User: The site on this target, the replicative helicase inhibitor G39P N-terminal domain-containing protein, mixes greasy helical surface with charged side chains. How can a minibinder cover the one while accommodating the other?

Target sequence: MITRSDALDIMTAVIAAHPRTAPRWHDDPDAARATADIWAKMFNRHNLAAPDILEAVIVRAADTPQTAPEPGELVAAARQIRQDRASREQGDRDQRALHEAKIDRKIANFAGNFGMEIDGPIR

Starting binder: MSKRYREILRLSKQLRQELRRRVIEVLENNPDLSPSEQRELIKEEIHKTIHEYRDLFFEIFFDD

Predicted starting complex, target first:
């Protein structure tokens, strides 16, 4: 399900989040293409969806802004995001819905500050 | 610092600013959606915006 195109999107997010430490894929098109193919295979091996991987880039960048992530770190983070979503949906539904409303607002603000969170305060 | 690296820094800043703008717009245009529905729209908008900028970051890869 993850295509080379999806992997290039994820790599773009990594560059945007970590412009100083991301690999210089723009300088080596053959390496960038090969990396995209390898990343796509890896993400597909774990049956991951691109939205969860993109969220993983954002979350990882907020937690560890100093260095660009290795692809295995993105896999681990995306699996946790998927698992956390499933756990929230399975828990106390009434209490979870109220709590999710507050959390969803915070996540929306965090995502809207994608670049700001990398360069500014982290919540 | 090379010209290409400076352009990557510039594009990264531009993309971050555009993401902020578009996410705010999604929230402003959809005040009646649940927070969960807003979250999904925001994730979709982020992916769409990154996809639009991808070719600028990798322009030399897809058309020589």
């Amino acid at each position: 399900m993850i295509t080379r195109s999806d992997a290039l999107d994820i790599m773009t997010a990594v560059i945007a989040a970590h412009p100083r430490t991301a690999p210089r894929w723009h300088d080596d098109p053959d390496a960038a293409r090969a990396t995209a193919d390898i990343w796509a295979k890896m993400f597909n091996r774990h049956n991951l969806a691109a939205p969860d991987i993109l969220e993983a880039v954002i979350v990882r960048a907020a937690d560890t802004p100093q260095t660009a992530p290795e692809p295995g770190e993105l896999v681990a983070a995306a699996r946790q995001i998927r698992q956390d979503r499933a756990s929230r949906e399975q828990g106390d539904r009434d209490q979870r819905a109220l709590h999710e409303a507050k959390i969803d607002r915070k996540i929306a603000n965090f995502a809207g500050n994608f670049g700001m969170e990398i360069d500014g305060p982290i919540r | 610092m090379s010209k290409r690296y400076r352009e990557i820094l510039r594009l990264s800043k531009q993309l971050r600013q555009e993401l902020r703008r578009r996410v705010i717009e999604v929230l402003e245009n959809n005040p009646d959606l649940s927070p969960s529905e807003q979250r999904e729209l925001i994730k979709e908008e982020i992916h769409k915006t990154i996809h639009e900028y991808r070719d600028l970051f990798f322009e030399i890869f897809f058309d020589d």

Advisor: The starting binder lays two helices across the site and serves as the first working design, against which changes are judged. All structures and outcomes here are computed predictions, not measurements.

User: Binder F58, in the second helix, rests against target M11, T12, I15 and W25. Does F to R at position 58 make a better binder?

Advisor: No, it is predicted to make a far worse one, with no reliable bound arrangement. Arginine probably brings a charge into a patch suited to a nonpolar ring.

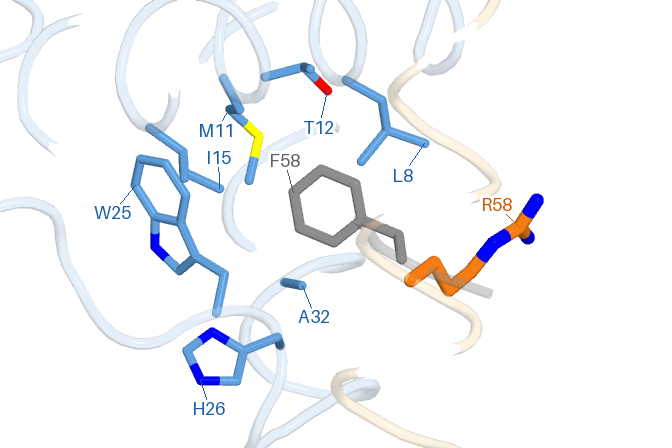
F to R at position 58, overlaid on the earlier pose, with the old side chain gray, the new orange, and target residues including M11, I15 and W25 blue. Only one of the repeated predictions is pictured each time, with dashes for its possible hydrogen bonds; a bond that most other predictions lack is treated as absent in the text.

User: Binder R4 touches target H26, while binder F61 contacts W25, H26, D28, P29 and A32 and hydrogen-bonds through its backbone to R33. Would R to K at position 4 with F to M at position 61 beat the working design?

Advisor: Probably not; it is predicted to fall short. Its placement is uncertain, and neither change can be blamed alone.

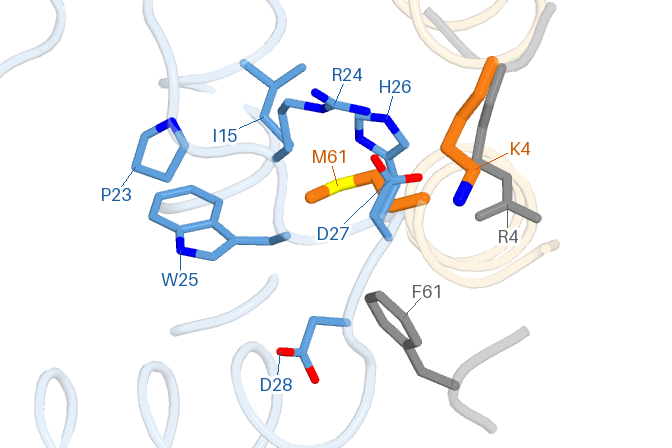
R to K at position 4 and F to M at position 61, overlaid on the earlier pose near target W25 and H26.

User: Binder L9 lies against target P19. Does L to W at position 9, again with R to K at position 4, gain or lose affinity?

Advisor: It loses a great deal of predicted affinity, and no convincing complex forms. Tryptophan may crowd the target loop, though this pair doesn't isolate it.

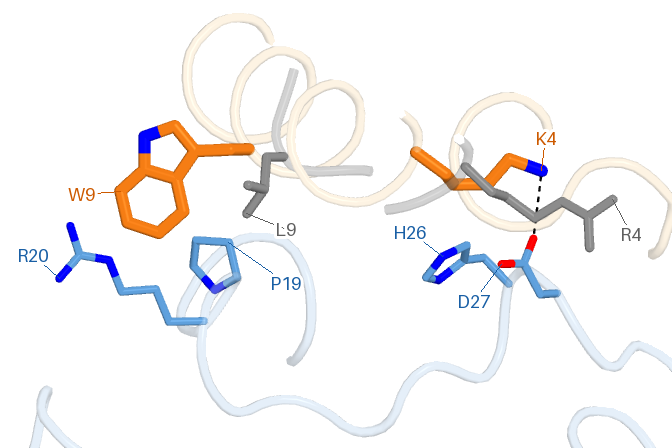
L to W at position 9 and R to K at position 4, near target P19 and H26.

User: Binder Y5 grazes target P19 and R20. Does Y to L at position 5 improve binding?

Advisor: No, predicted binding is about the same, so tyrosine stays. Leucine grazes the same residues while contacts elsewhere reshuffle, suggesting the ring contributes little in this design.

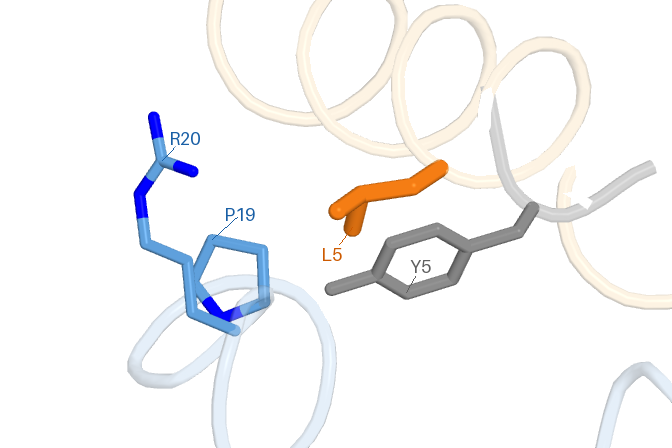
Y to L at position 5, beside target P19 and R20.

User: Binder S12 hydrogen-bonds to the target's I15 backbone and touches P19. Binder R39 forms a salt bridge with target E55, touches D104 and sits near the like-charged R88. Would S to Y at position 12 with R to Q at position 39 come out ahead?

Advisor: Probably not; it is expected to fall far short, without a dependable pose. Crowding by tyrosine or loss of the salt bridge could be responsible.

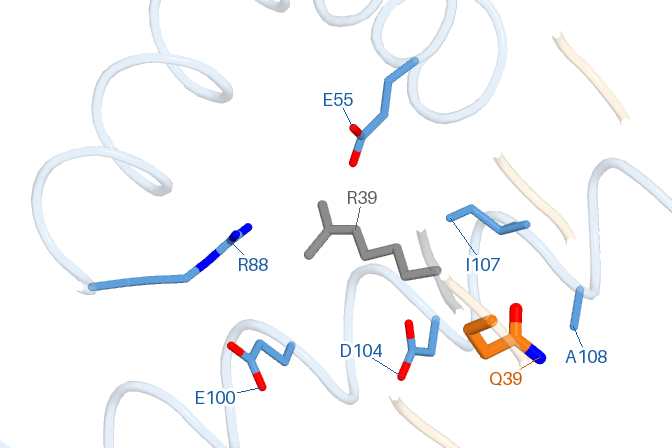
R to Q at position 39, near target E55, R88 and D104.

User: Returning to binder F61 and its contacts around target W25 and P29, tell me whether P at that position gains or loses affinity.

Advisor: F to P at position 61 gains predicted affinity and enters the working design. Proline makes no lasting target contact, so contacts don't explain the gain.

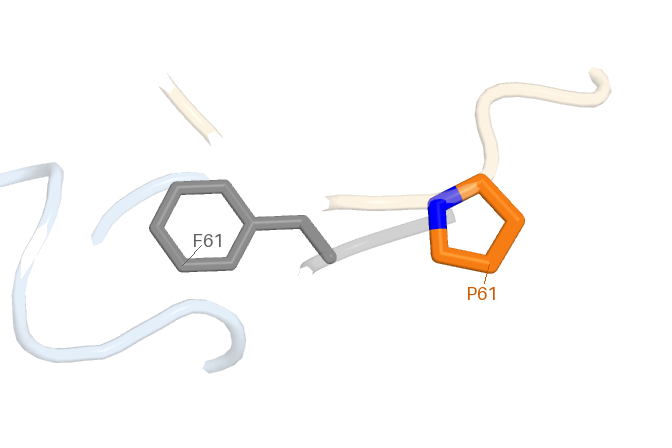
F to P at position 61, with the old binder overlaid on the new pose and no target residue near enough to draw.

User: Binder H47 hydrogen-bonds to target D9 and touches L54. Does H to F at position 47, with P to I at the disengaged position 61, make a better binder?

Advisor: Yes, the predictions say so, and both changes carry forward. Binder F47 meets target P51, L54 and E55, and binder I61 reaches W25 and H26. Binder R4 and Y5 also gain contacts with target H26. Added nonpolar packing plausibly outweighs the lost hydrogen bond, but the credit can't be divided.

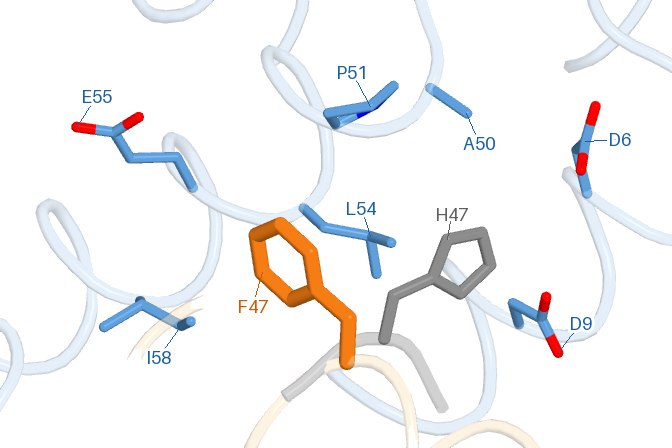
H to F at position 47, among target D9, P51, L54 and E55.

User: Binder L15 sits against target A16. If built, would a candidate with L to Y at position 15 beat the working design?

Advisor: Probably not; modelled binding is far weaker. Tyrosine keeps target A16 and adds F114, so the contacts offer no clear cause. Its bulk or hydroxyl may fit poorly.

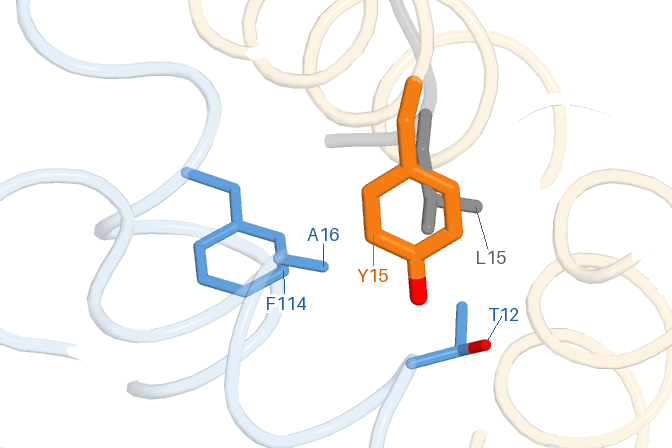
L to Y at position 15, near target T12, A16 and F114.

User: Binder S2, in a loop, only brushes target H26. Does S to R at position 2 gain or lose affinity?

Advisor: Predicted affinity drops sharply. Arginine finds no steady partner, and although binder M1 reaches target D27, binder R4 loses its hold on H26. That disturbance may be the cost.

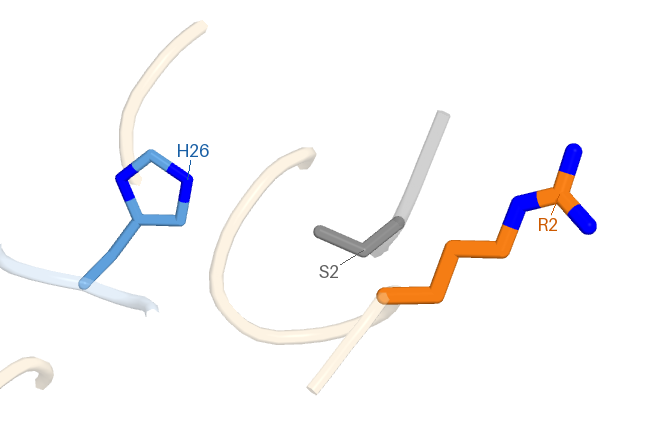
S to R at position 2, near target H26.

User: Binder F57 covers target T12 and I15. Does F to L at position 57 make a better binder?

Advisor: No, a far worse one by prediction, with no trustworthy placement. Leucine is still greasy but may be too small to cover this surface.

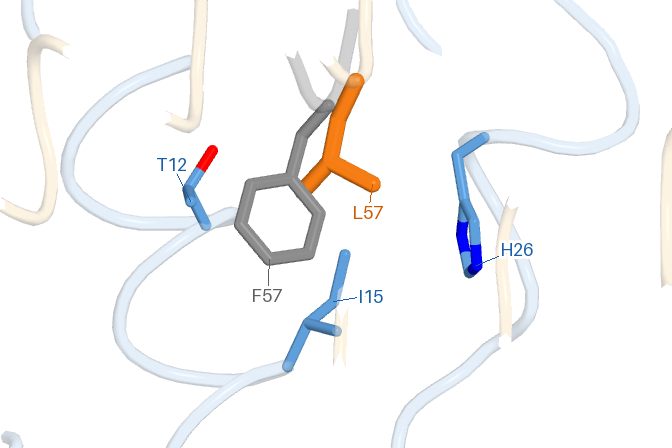
F to L at position 57, near target T12, I15 and H26.

User: Binder F47 contacts target P51, L54 and E55, and binder F62 now touches P29, A32 and R33. Would F to H at position 47 with F to A at position 62 win?

Advisor: Probably not; it is predicted to trail badly. Histidine retains only target L54, and alanine just skims L8. Binder F58 gains contacts, but apparently not enough to offset losses at either or both positions.

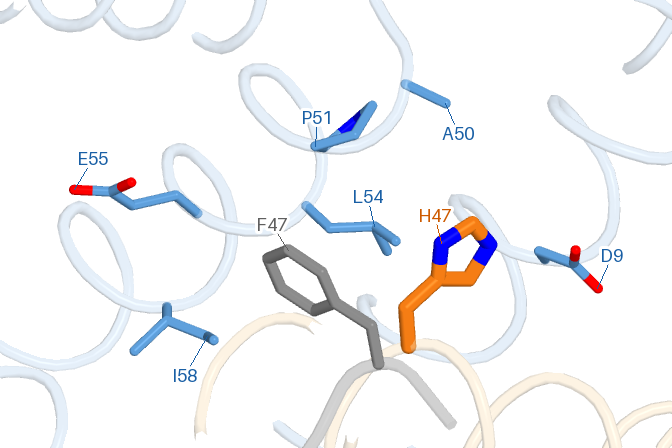
F to H at position 47, beside target P51, L54 and E55.

User: Binder L19 now touches target F110, and binder F58 touches L8 and M11. Does L to M at position 19 with F to P at position 58 gain or lose affinity?

Advisor: It loses heavily in the predictions, and its pose is unresolved. Proline removes the ring and may distort the helix, though methionine could contribute.

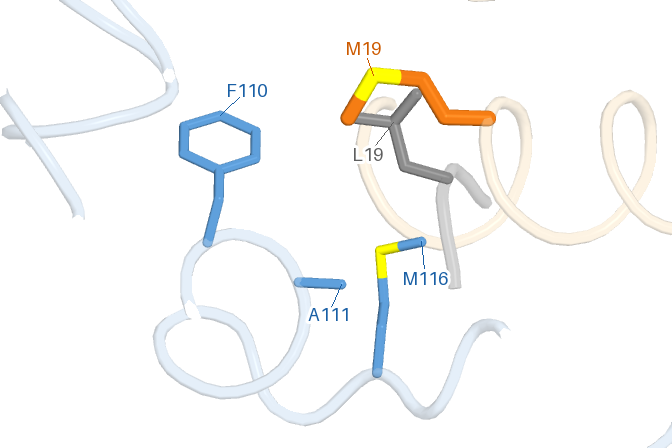
L to M at position 19, near target F110, A111 and M116.

User: Binder Y5 now leans on target H26. Does Y to D at position 5 improve binding when paired with F to K at position 58, replacing the ring beside target L8 and M11?

Advisor: No, computed binding is far worse, with no credible complex. Neither change is isolated, but a poorly tolerated lysine would fit the earlier arginine result.

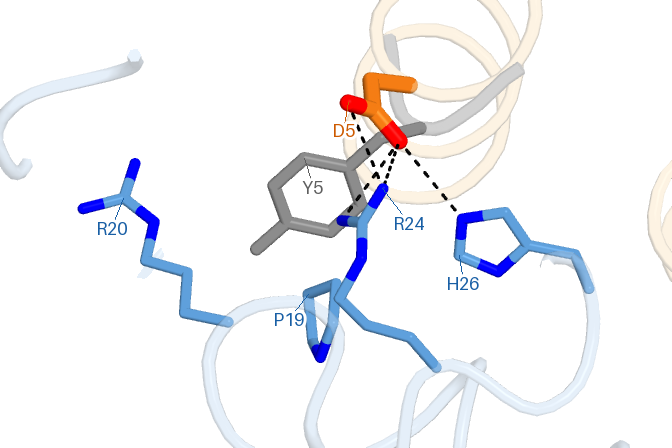
Y to D at position 5, near target P19, R24 and H26.

User: Binder R4 lies along target H26 and hydrogen-bonds to its backbone. Would R to N at position 4 beat the working design?

Advisor: Probably not; it is expected to bind far less well. Asparagine hardly reaches target H26, suggesting it is too short.

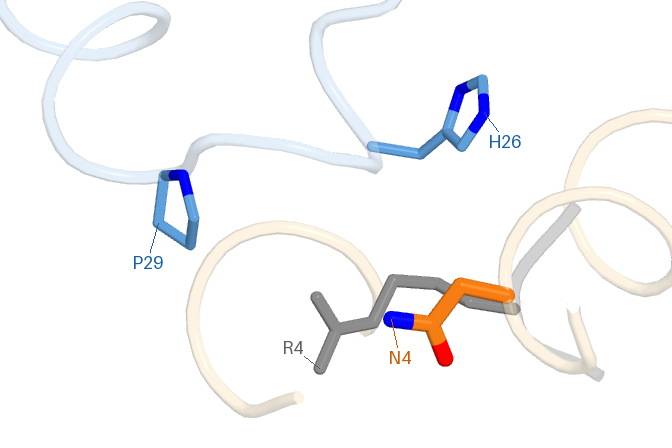
R to N at position 4, near target H26 and P29.

User: At that same contact, tell me whether R to K at position 4, alone, gains or loses affinity.

Advisor: It gains predicted affinity and joins the working design. Lysine stays against target H26 without the hydrogen bond, so length and perhaps charge seem to matter more than that bond. The contacts don't explain its edge over arginine. Its earlier pairings may have suffered from their other changes, though the background differs.

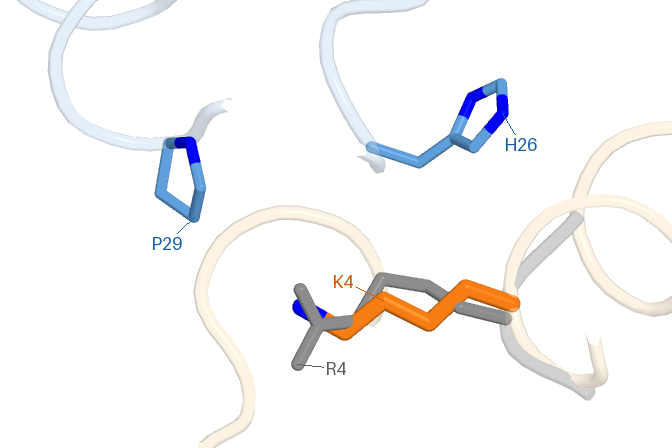
R to K at position 4, near target H26 and P29.

User: Binder F47 still spans target P51, L54 and E55. Does F to R at position 47 make a better binder?

Advisor: No, the prediction is far worse. Arginine touches only target L54 and forms no salt bridge with E55. Like histidine, it seems to cover this patch less well than phenylalanine.

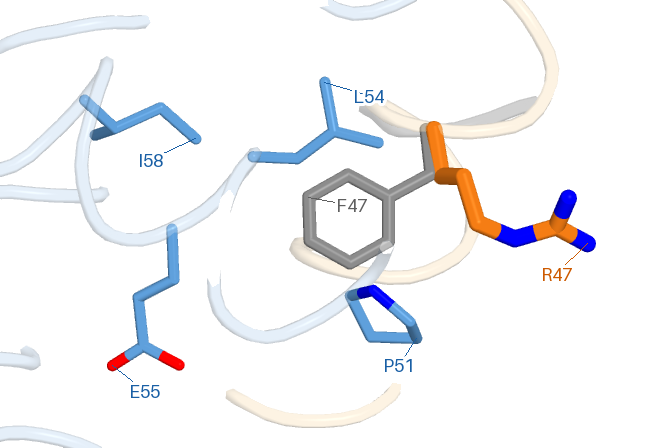
F to R at position 47, beside target P51, L54 and E55.

User: Would F to D at position 57, replacing the ring over target T12 and I15, outdo the working design?

Advisor: Probably not; it is predicted to fall far behind, with no settled pose. Burying a carboxylate is costly, and since leucine also fares badly, the ring itself probably matters.

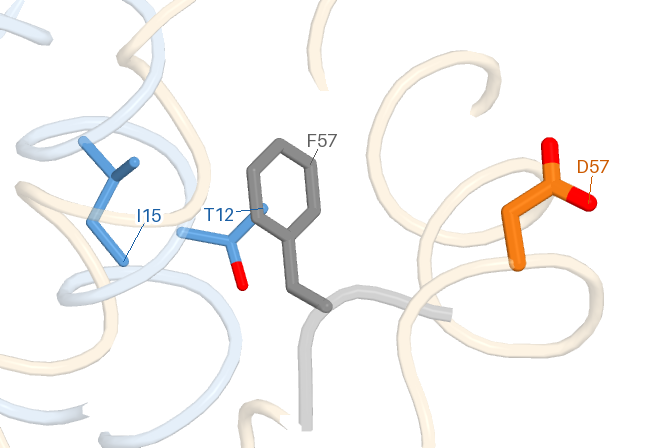
F to D at position 57, overlaid on the earlier pose beside target T12 and I15.

User: Binder R39, still near target R88, now pairs with D104 and touches I107. Binder R54 forms a salt bridge with target D9, hydrogen-bonds to S5 and touches L8. Does R to M at position 39 with R to V at position 54 gain or lose affinity?

Advisor: Predicted affinity falls steeply, and no reliable arrangement emerges. Neither replacement can form a salt bridge, a likely cause, though their separate effects are unknown.

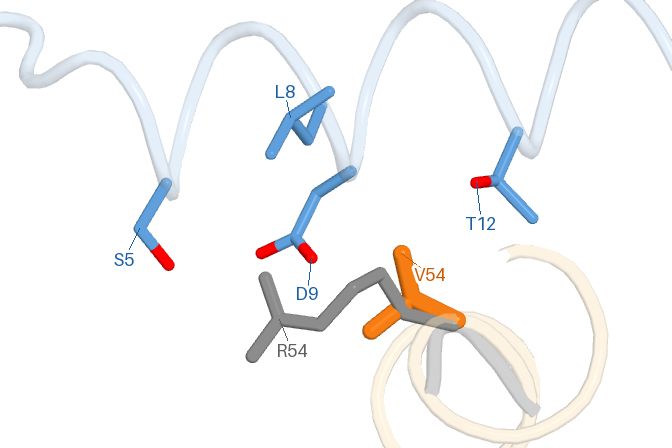
R to V at position 54, near target S5, L8 and D9.

User: Which candidate is best overall?

Advisor: The one carrying R to K at position 4, H to F at position 47 and F to I at position 61. Its interface is confidently modelled, and its predicted binding is far better than the starting binder's.

Its sequence: MSKKYREILRLSKQLRQELRRRVIEVLENNPDLSPSEQRELIKEEIFKTIHEYRDLFFEIIFDD

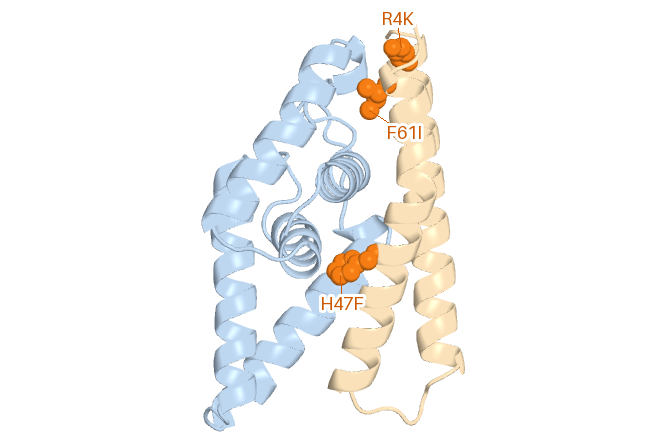
The final complex, with the target pale blue, the binder pale orange and side chains that differ from the start as orange spheres.

User: What does this target want from a binder?

Advisor: The predictions favor a nonpolar face on the binder's second helix: F47 against target P51 and L54, F57 over T12 and I15, and F58 against L8 and M11. Single changes support each of those rings. Binder I46, I50, I61 and F62 extend that face, with less direct evidence.

Around it, the favored design matches binder R54 and H51 with target D9, binder K43 with E55, and binder R39 with D104, though none is tested alone. On the first helix, the predictions favor a long, positive side chain at position 4, preferably lysine, beside target H26.

They disfavor charges at positions 47, 57 and 58, a smaller leucine at 57, asparagine at 4, tyrosine at 15 and arginine at 2.